Scientist: The target is a toxin from Thalassobaculum, possibly just one domain of it: MALYRVSRKAQSDIRDIGLHTQRQWGAGQRRKYLAGMEHRFRQLAENPDIAPERTEFNPPVRLARYEKHWVVYLVEPDGVFIVRVVHERMHLPDHLSDT

The starting antibody Fv is: VH: EVQLQESGPSLVKPSQTLSLTCSVTGDSITRGYWSWIRKFPGNKLEYMGYISSSGKTYYHPSLKSRISITRDTSKNQHYLQLSSVTTEDTATYYCANGSGAYWGEGTLVTVSA VL: DIVLTQSPATLSVTPGDSVSLSCRASQSVDEFLHWYQQKSHESPRLLIKYADTLVSGIPSRFSGSGSGTDFTLSINSVETEDFGMYFCQQFNSKSYTFGGGTKLEIK

This is the structural model for those sequences.
């Protein structure tokens, strides 16, 4: 069974997304948006190669879209590690250590 | 099961280029990234660099003027070249996958006149 | 460069003791830190990934904790097979570095 894990920074990202979604569109939309995001994480764990490697990052990460956000992840032998979840209009970090 | 094996000369003279091969079985080197690490006498480890799935390289800044990592995807091998070696480059050289889950057995390279 | 300082350099214990090994980073590496074991004449073995995640197949007596700059590898009830070198390695920067290692040896 393919697994995913969520970094501490990504957990904070998701929390902030949830709070923003709730403020803008209510608790129902927050639950729907976050449930879809978790489904996307499972999809990435099952098919890590769906997105190409991005070598401008160190280590090289992959970026997959979920709605208005980029899911930044690393490939693991048994799944994926979710590094960040950033808004599509945000500047991507120059390296993982700033995030 | 993923297996990695280093090969190359065990003795290199100063000022020459050290050249090593990492042969990979059980996975494609076009998946993930692939690293070279060395262990000096005294148990000090140094991360040397990697080659990514797309063929892009990263080199530790202390080595970037002397190191080259390349690959041959048809042979499922990647290669380390370290130029202008000195006795301070004497070490056991390892290749590993990017996650660190799989390592080669290592090969001792001695730099000596 | 991010310097990883491991302490103590040598730790002498009796099988059955519980121990903690320290790794301190000169600047934050968040949770991007791995722990490796290396026994004599063997390649490094990954024990803990991302500071606190036990690798499949590694005994549950090993655990990791910490984030940012201070990290700990704990071994609950050391067994004779656990003696050897332990290294931390960070990868949350432009240069990947290893700590200097802790030697775990029999008292």
């Amino acid at each position: 069974m393919a697994l995913y894990r969520v970094s501490r920074k990504a957990q904070s990202d998701i929390r902030d997304i949830g709070l923003h979604t709730q403020r803008q569109w209510g608790a129902g939309q927050r639950r729907k948006y976050l449930a879809g995001m978790e489904h996307r994480f499972r999809q990435l764990a099952e098919n890590p190669d769906i997105a190409p490697e991005r070598t401008e990052f160190n280590p090289p990460v992959r970026l997959a879209r979920y709605e208005k956000h980029w899911v930044v992840y690393l490939v693991e032998p048994d799944g994926v590690f979710i590094v960040r979840v950033v808004h599509e209009r945000m500047h991507l970090p120059d390296h993982l250590s700033d995030t | 099961e993923v297996q990695l094996q280093e090969s190359g000369p065990s003795l290199v003279k100063p000022s020459q280029t050290l050249s090593l091969t990492c042969s990979v079985t059980g996975d494609s080197i076009t998946r993930g990234y692939w690293s070279w690490i060395r262990k000096f006498p005294g148990n000090k480890l140094e991360y040397m660099g990697y080659i990514s799935s797309s063929g892009k390289t990263y080199y530790h800044p202390s080595l970037k003027s002397r190191i080259s990592i390349t690959r041959d995807t048809s042979k499922n091998q990647h290669y380390l070249q370290l130029s202008s070696v000195t006795t301070e480059d004497t070490a056991t050289y390892y290749c590993a996958n990017g996650s660190g889950a799989y390592w080669g057995e290592g090969t001792l390279v001695t730099v000596s006149a | 460069d991010i310097v990883l300082t491991q302490s103590p350099a040598t730790l002498s214990v009796t099988p059955g003791d519980s121990v903690s090994l320290s790794c301190r980073a000169s600047q934050s590496v968040d949770e991007f830190l791995h722990w490796y074991q290396q026994k004599s004449h063997e390649s490094p073995r990954l024990l803990i990934k991302y500071a606190d995640t036990l690798v499949s197949g590694i005994p549950s007596r090993f655990s990791g904790s910490g984030s940012g700059t201070d990290f700990t590898l704990s071994i609950n009830s050391v067994e004779t097979e656990d003696f050897g070198m332990y290294f931390c390695q960070q990868f949350n920067s432009k240069s990947y570095t290893f700590g200097g290692g802790t030697k775990l040896e029999i008292k």

Where do they meet?

Colleague: The heavy chain lies along the target loop carrying Glu53, Thr55, Asn58, Pro59 and Pro60. The light chain shares that loop and also covers target Phe81, Glu76, Arg8 and Lys9. Numbering is sequential along each chain, rather than by an antibody scheme. All structures and outcomes here are computed, and none has been confirmed by experiment.

Scientist: The first step is heavy-chain K56Y with light-chain S93N/K94T. What happens?

Colleague: Originally, heavy-chain Lys56 rests on target Thr55, light-chain Ser93 makes a backbone hydrogen bond to target Asn58, and light-chain Lys94 meets target His95. Predicted affinity falls. The variant has no reliable placement, so I cannot single out a cause.

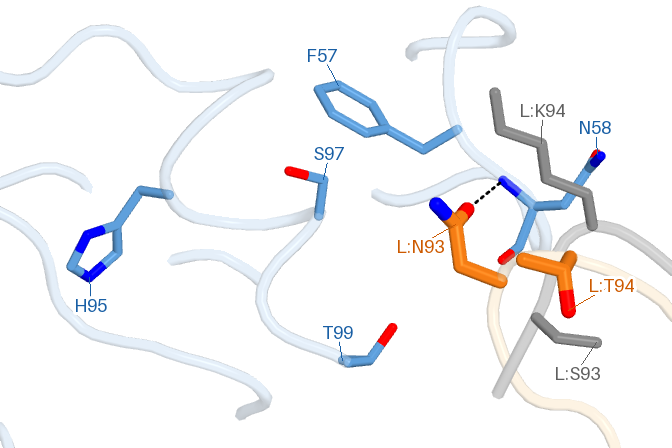
Light-chain S93N/K94T near target Asn58 and His95, with old side chains gray, new ones orange and target residues blue. Throughout, dashed lines are the polar contacts of just the one model drawn; the description keeps to bonds found in a majority of the models.

Scientist: What about heavy-chain R31S/S54N with light-chain E31I?

Colleague: Heavy-chain Arg31 forms a salt bridge with target Asp49, and heavy-chain Ser54 bonds through its backbone to target Glu53. Light-chain Glu31 touches target Ser7, Arg8 and Phe81, hydrogen bonding to the Arg8 backbone. The combination is predicted to impair binding severely. Its contacts are uncertain, but removing two charged side chains with polar partners may contribute.

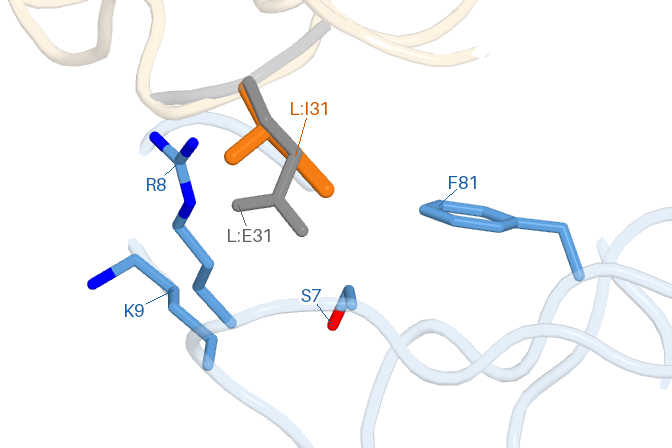
Light-chain E31I beside target Ser7, Arg8, Lys9 and Phe81.

Scientist: And light-chain F32Y alone?

Colleague: The phenylalanine lies against target Phe81. Predicted affinity falls sharply, leaving no dependable pose. Tyrosine adds only a hydroxyl, which may lack room or a hydrogen-bond partner in this nonpolar contact.

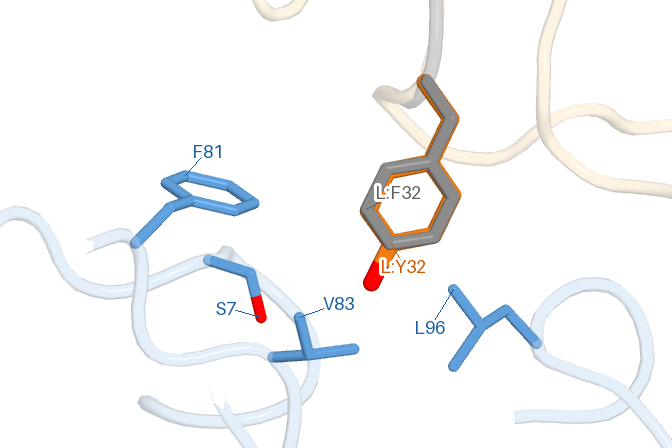
Light-chain F32Y beside target Phe81, Val83 and Leu96.

Scientist: How does heavy-chain W34R with light-chain F32N fare?

Colleague: The tryptophan has no stable target contact, while the phenylalanine meets target Phe81. Here too, predicted affinity falls a long way. Losing the aromatic contact could matter, but the geometry is unresolved and the two effects cannot be separated.

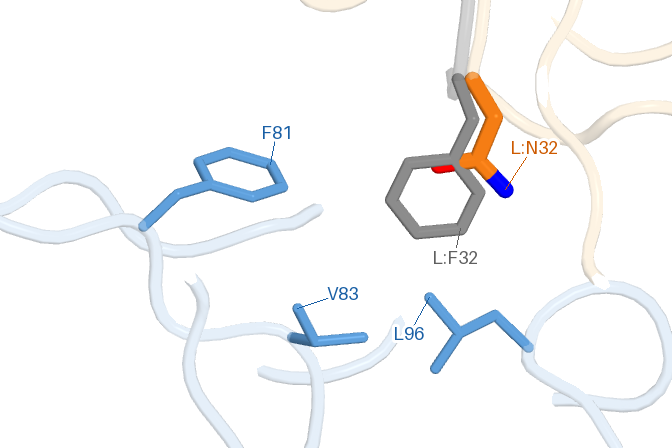
Light-chain F32N with target Phe81, Val83 and Leu96.

Scientist: What does heavy-chain K56D do?

Colleague: It reverses the charge of the residue resting on target Thr55, and is predicted to impair binding. No clear pose emerges; perhaps the shorter aspartate loses that packing or is repelled by target Glu53. The starting design remains the current lead.

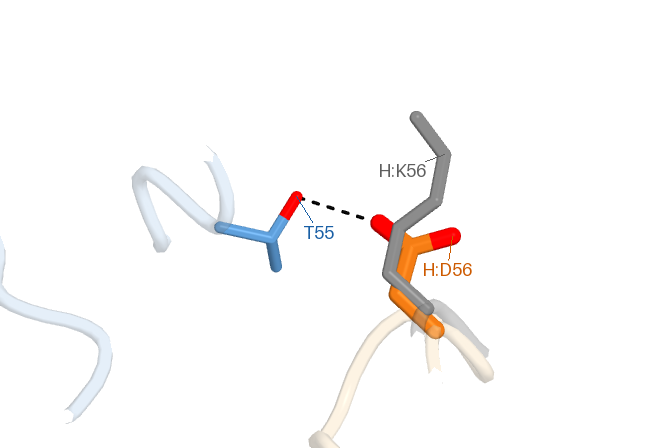
Heavy-chain K56D next to target Thr55.

Scientist: Next is light-chain D30E/F32N/Y50F. What changes?

Colleague: Beforehand, light-chain Asp30 pairs with target Lys9, and both rings touch target Phe81, with the tyrosine also hydrogen bonding to target Glu76. Predicted affinity rises, and this becomes the current lead.

The binder shifts. Light-chain Phe50 now sits against target Pro59, Leu74, Phe81 and Val83. Light-chain Glu30 only grazes target Asp94, His95 and Leu96, as light-chain Asn32 does target Asn58. Heavy-chain Val2 and Asp27 reach target Pro77, and light-chain Lys49 meets target Phe81, while light-chain Glu31 leaves target Ser7 and Arg8. Shedding the hydroxyl plausibly lets the ring settle into a hydrophobic patch, though no substitution is isolated.

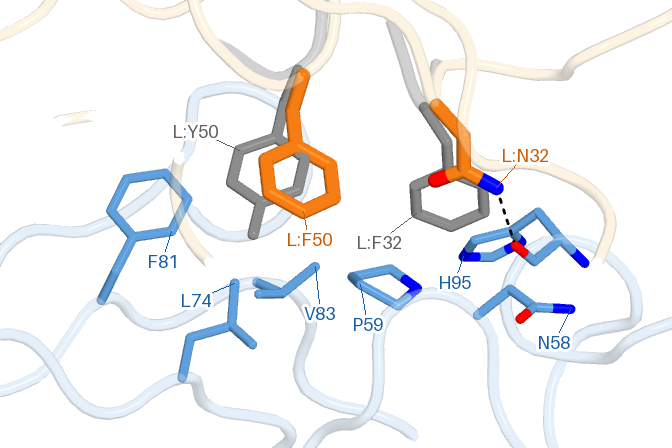
Light-chain Y50F/F32N among target Asn58, Pro59, Leu74, Phe81 and Val83.

Scientist: From there, what about heavy-chain T30V/R31M?

Colleague: The threonine brushes target Arg62. The arginine now lies on target Val75 and hydrogen bonds to the backbone of target Glu76 and Pro77. Predicted affinity falls steeply. The new contacts are unclear, but methionine's side chain cannot donate hydrogen bonds, which may be part of the cost.

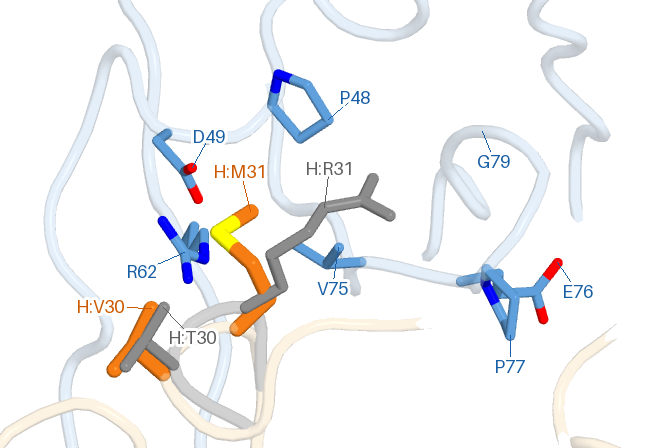
Heavy-chain T30V/R31M near target Arg62, Val75, Glu76 and Pro77.

Scientist: And light-chain T53D?

Colleague: This threonine touches target Phe81. The substitution is predicted to impair binding. Yet aspartate keeps that contact, adds target Ser7 and Arg8, and hydrogen bonds to the Arg8 backbone, so the contacts do not explain the loss.

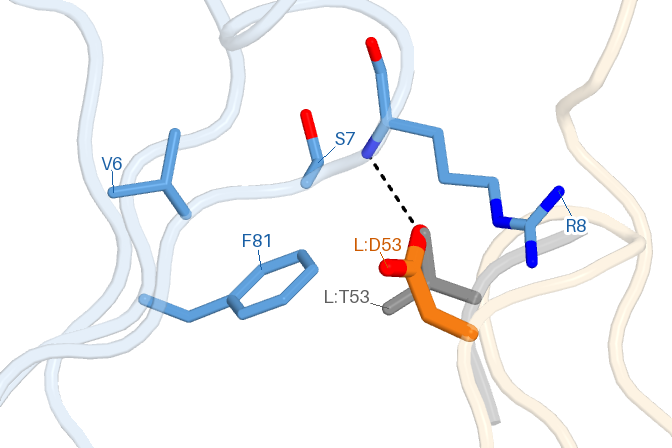
Light-chain T53D beside target Ser7, Arg8 and Phe81.

Scientist: What comes of light-chain F91H/Y96K?

Colleague: The phenylalanine rests on target Pro59, and the tyrosine both packs against and hydrogen bonds to target Asn58. There is a large fall in predicted affinity, with no trustworthy pose. A more polar ring and a flexible, charged side chain may cradle this loop less well.

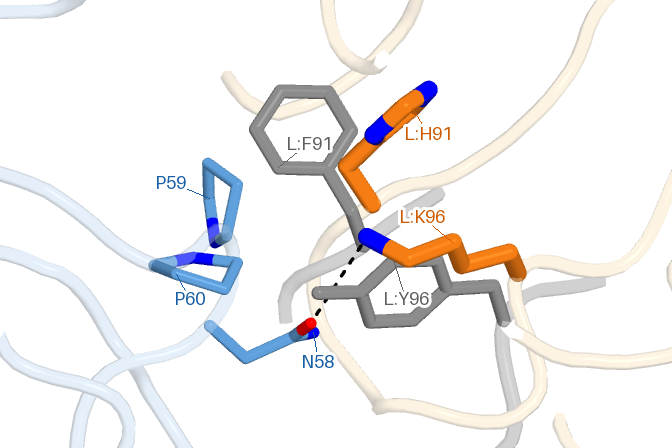
Light-chain F91H/Y96K at target Asn58, Pro59 and Pro60.

Scientist: How about light-chain D52E/F91L?

Colleague: The aspartate lies against target Arg8, and the phenylalanine against target Pro59. This pair is predicted to improve binding, and both join the current lead. Their partners stay the same. Glutamate's longer reach may suit the arginine, or leucine may fit the proline ring better, but the contacts do not settle which.

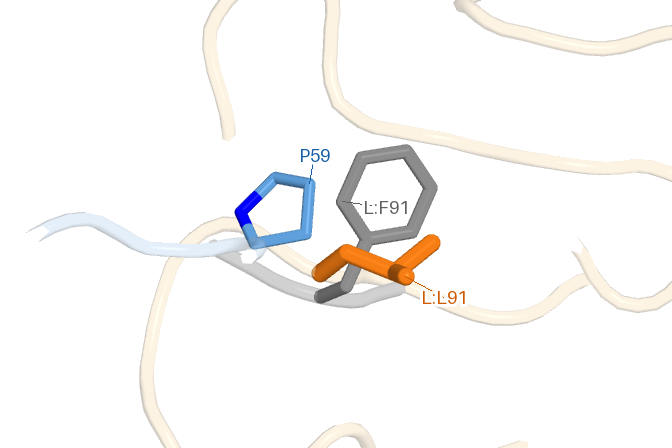
Light-chain F91L against target Pro59.

Scientist: What does heavy-chain W34R do on this background?

Colleague: The tryptophan still has no lasting contact with the target. Predicted affinity rises strongly, and the substitution is carried forward. Arginine makes no steady contact either, although heavy-chain Tyr50 gains packing against target Thr55. The effect is probably indirect, perhaps through the positioning of neighboring loops. The current lead now holds both heavy-chain W34R and light-chain F32N, which together fared badly in the starting design, so their surroundings appear to matter.

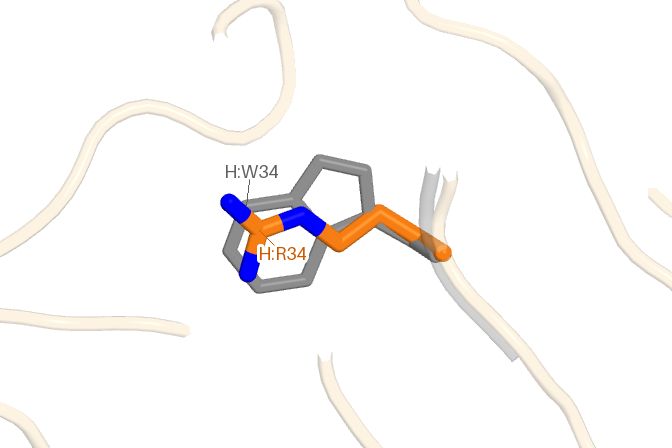
Heavy-chain W34R, with no target residue close enough to be drawn.

Scientist: What if heavy-chain K56D and light-chain T53D come together?

Colleague: The lysine now only skims target Thr55, while the threonine touches target Ser7 and Phe81 and hydrogen bonds to the target's Arg8 backbone. Predicted affinity is essentially unchanged, and neither is kept. Heavy-chain Asp56 has no stable partner, light-chain Asp53 adds packing on target Arg8, and light-chain Glu31 loses a salt bridge to target Arg84. The lysine may have had little left to contribute.

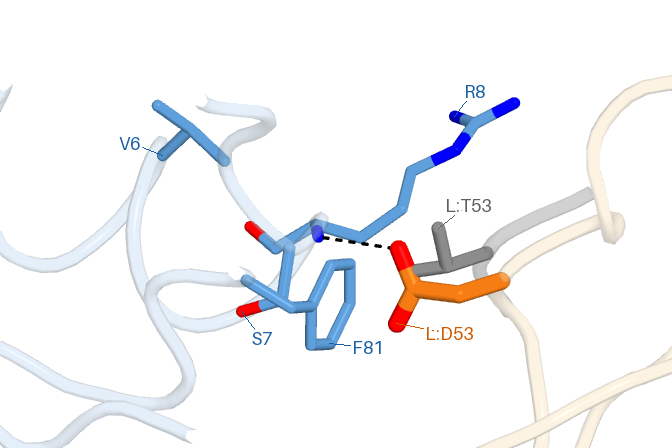
Light-chain T53D with target Val6, Ser7, Arg8 and Phe81.

Scientist: And light-chain T53D by itself here?

Colleague: The threonine starts with those same contacts. Predicted binding holds about level, so the current lead stays. Aspartate retains them and packs against target Arg8, while light-chain Lys94 gains packing on target Asn58. In neither background does an acid near that arginine bring a predicted benefit.

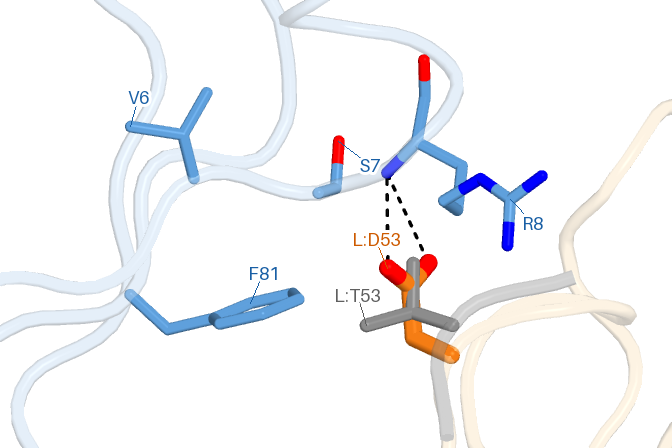
Light-chain T53D near target Ser7, Arg8 and Phe81.

Scientist: What follows from heavy-chain Y33L/S52R?

Colleague: The tyrosine spans target Glu53, Pro59 and Pro60, with a backbone hydrogen bond to Glu53. The serine lightly touches target Glu53 and Thr55. The pair is predicted to impair binding greatly, and the variant cannot be placed reliably. Leucine may cover less of the prolines, and arginine may crowd the loop despite its complementary charge.

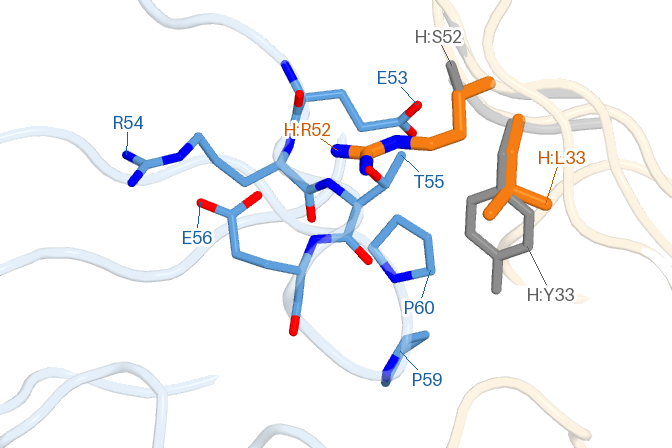
Heavy-chain Y33L/S52R near target Glu53, Thr55, Pro59 and Pro60.

Scientist: And heavy-chain R31I with light-chain E30S/E31I?

Colleague: Heavy-chain Arg31 rests on target Val75 and makes a backbone hydrogen bond to target Arg62. Light-chain Glu30 grazes target Asp94 and His95, while light-chain Glu31 touches target Lys9 and forms the salt bridge with target Arg84. Predicted affinity falls heavily. Without a settled pose, I can only suspect the loss of that bridge or of the arginine's long reach.

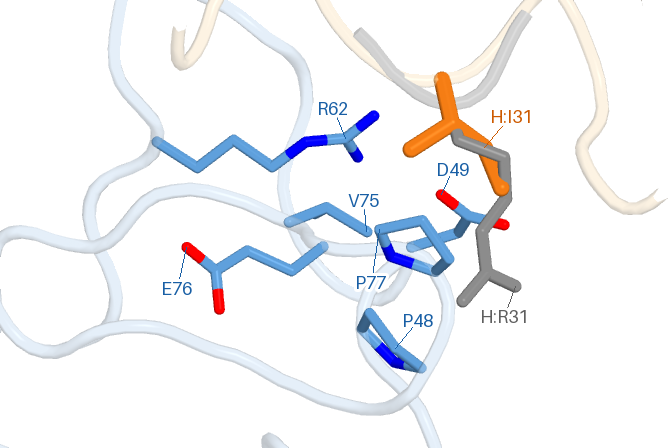
Heavy-chain R31I near target Asp49, Arg62 and Val75.

Scientist: What about heavy-chain G32A with light-chain E31D/L91R?

Colleague: The glycine brushes target Glu53 and Arg62, the glutamate engages target Lys9 and Arg84, and the leucine sits on target Pro59. This step is predicted to impair binding. Heavy-chain Ala32 skims target Glu53 and Val75, and light-chain Arg91 stays on the proline. Light-chain Asp31 keeps target Lys9 but loses the salt bridge, probably because it is shorter.

Elsewhere, heavy-chain Tyr50 leaves target Thr55, and light-chain Lys94 trades its hydrogen bond to target Asn58 for packing. A new bond from light-chain Asn32 to that residue's backbone apparently does not compensate.

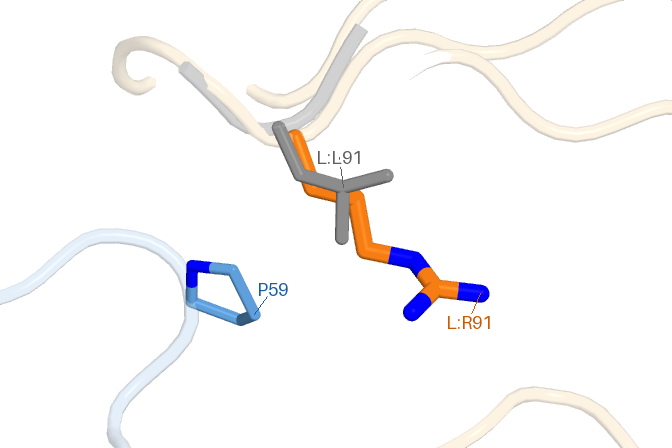
Light-chain L91R against target Pro59.

Scientist: How does heavy-chain S52H/S53Y with light-chain S93T fare?

Colleague: Heavy-chain Ser53 holds target Glu53 through backbone and side-chain hydrogen bonds. Heavy-chain Ser52 just reaches target Glu53 and Thr55, as light-chain Ser93 does target Asn58 and Thr99. Predicted affinity falls sharply. The new arrangement is uncertain, but two bulky rings may not fit where serines closely approach the glutamate.

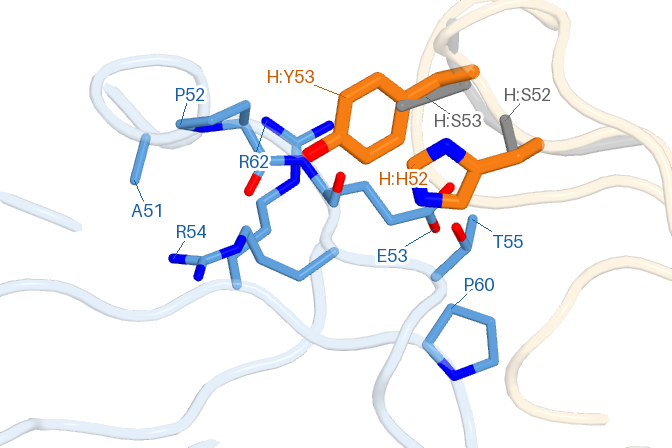
Heavy-chain S52H/S53Y around target Glu53, Thr55 and Arg62.

Scientist: Which design comes out best overall?

Colleague: The one with heavy-chain W34R and light-chain D30E/F32N/Y50F/D52E/F91L. Its predicted binding is far better than the start's, and its interface is modelled with confidence.

Its sequence is: VH: EVQLQESGPSLVKPSQTLSLTCSVTGDSITRGYRSWIRKFPGNKLEYMGYISSSGKTYYHPSLKSRISITRDTSKNQHYLQLSSVTTEDTATYYCANGSGAYWGEGTLVTVSA VL: DIVLTQSPATLSVTPGDSVSLSCRASQSVEENLHWYQQKSHESPRLLIKFAETLVSGIPSRFSGSGSGTDFTLSINSVETEDFGMYFCQQLNSKSYTFGGGTKLEIK

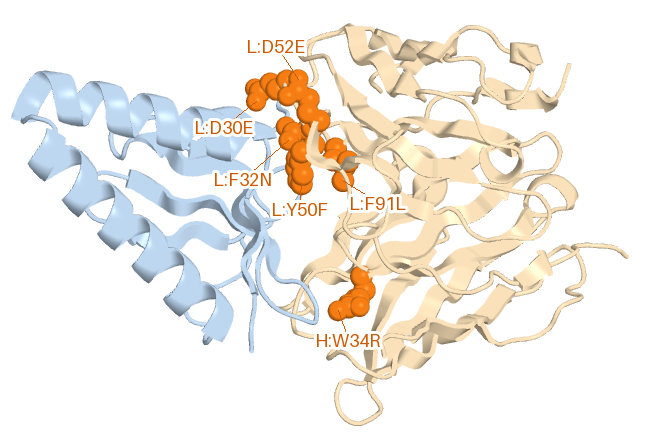
The whole final complex, with the target pale blue, the binder pale orange and side chains that differ from the start as orange spheres.

Scientist: So what does this target want from a binder?

Colleague: The predictions favor nonpolar cover for target Pro59, Leu74, Phe81 and Val83, supplied by light-chain Phe50, with light-chain Leu91 also on the proline. Along the target loop from Glu53 to Pro60, they favor aromatic packing from heavy-chain Tyr33 and Tyr50, a small hydrogen-bonding residue at heavy-chain position 53, and polar partners for target Asn58 in light-chain Lys94 and Tyr96.

They also favor long charged side chains: light-chain Glu31 for target Arg84, light-chain Lys49 for target Glu76, and heavy-chain Arg31 across target Val75. Heavy-chain Arg34 gives the clearest single predicted gain, apparently indirectly and in the company of the light-chain substitutions.

The predictions argue against bulk at heavy-chain positions 52 and 53, polar or charged residues at light-chain position 91, and replacing residue 31 of either chain. Those warnings come from combined substitutions, so each position's share remains uncertain.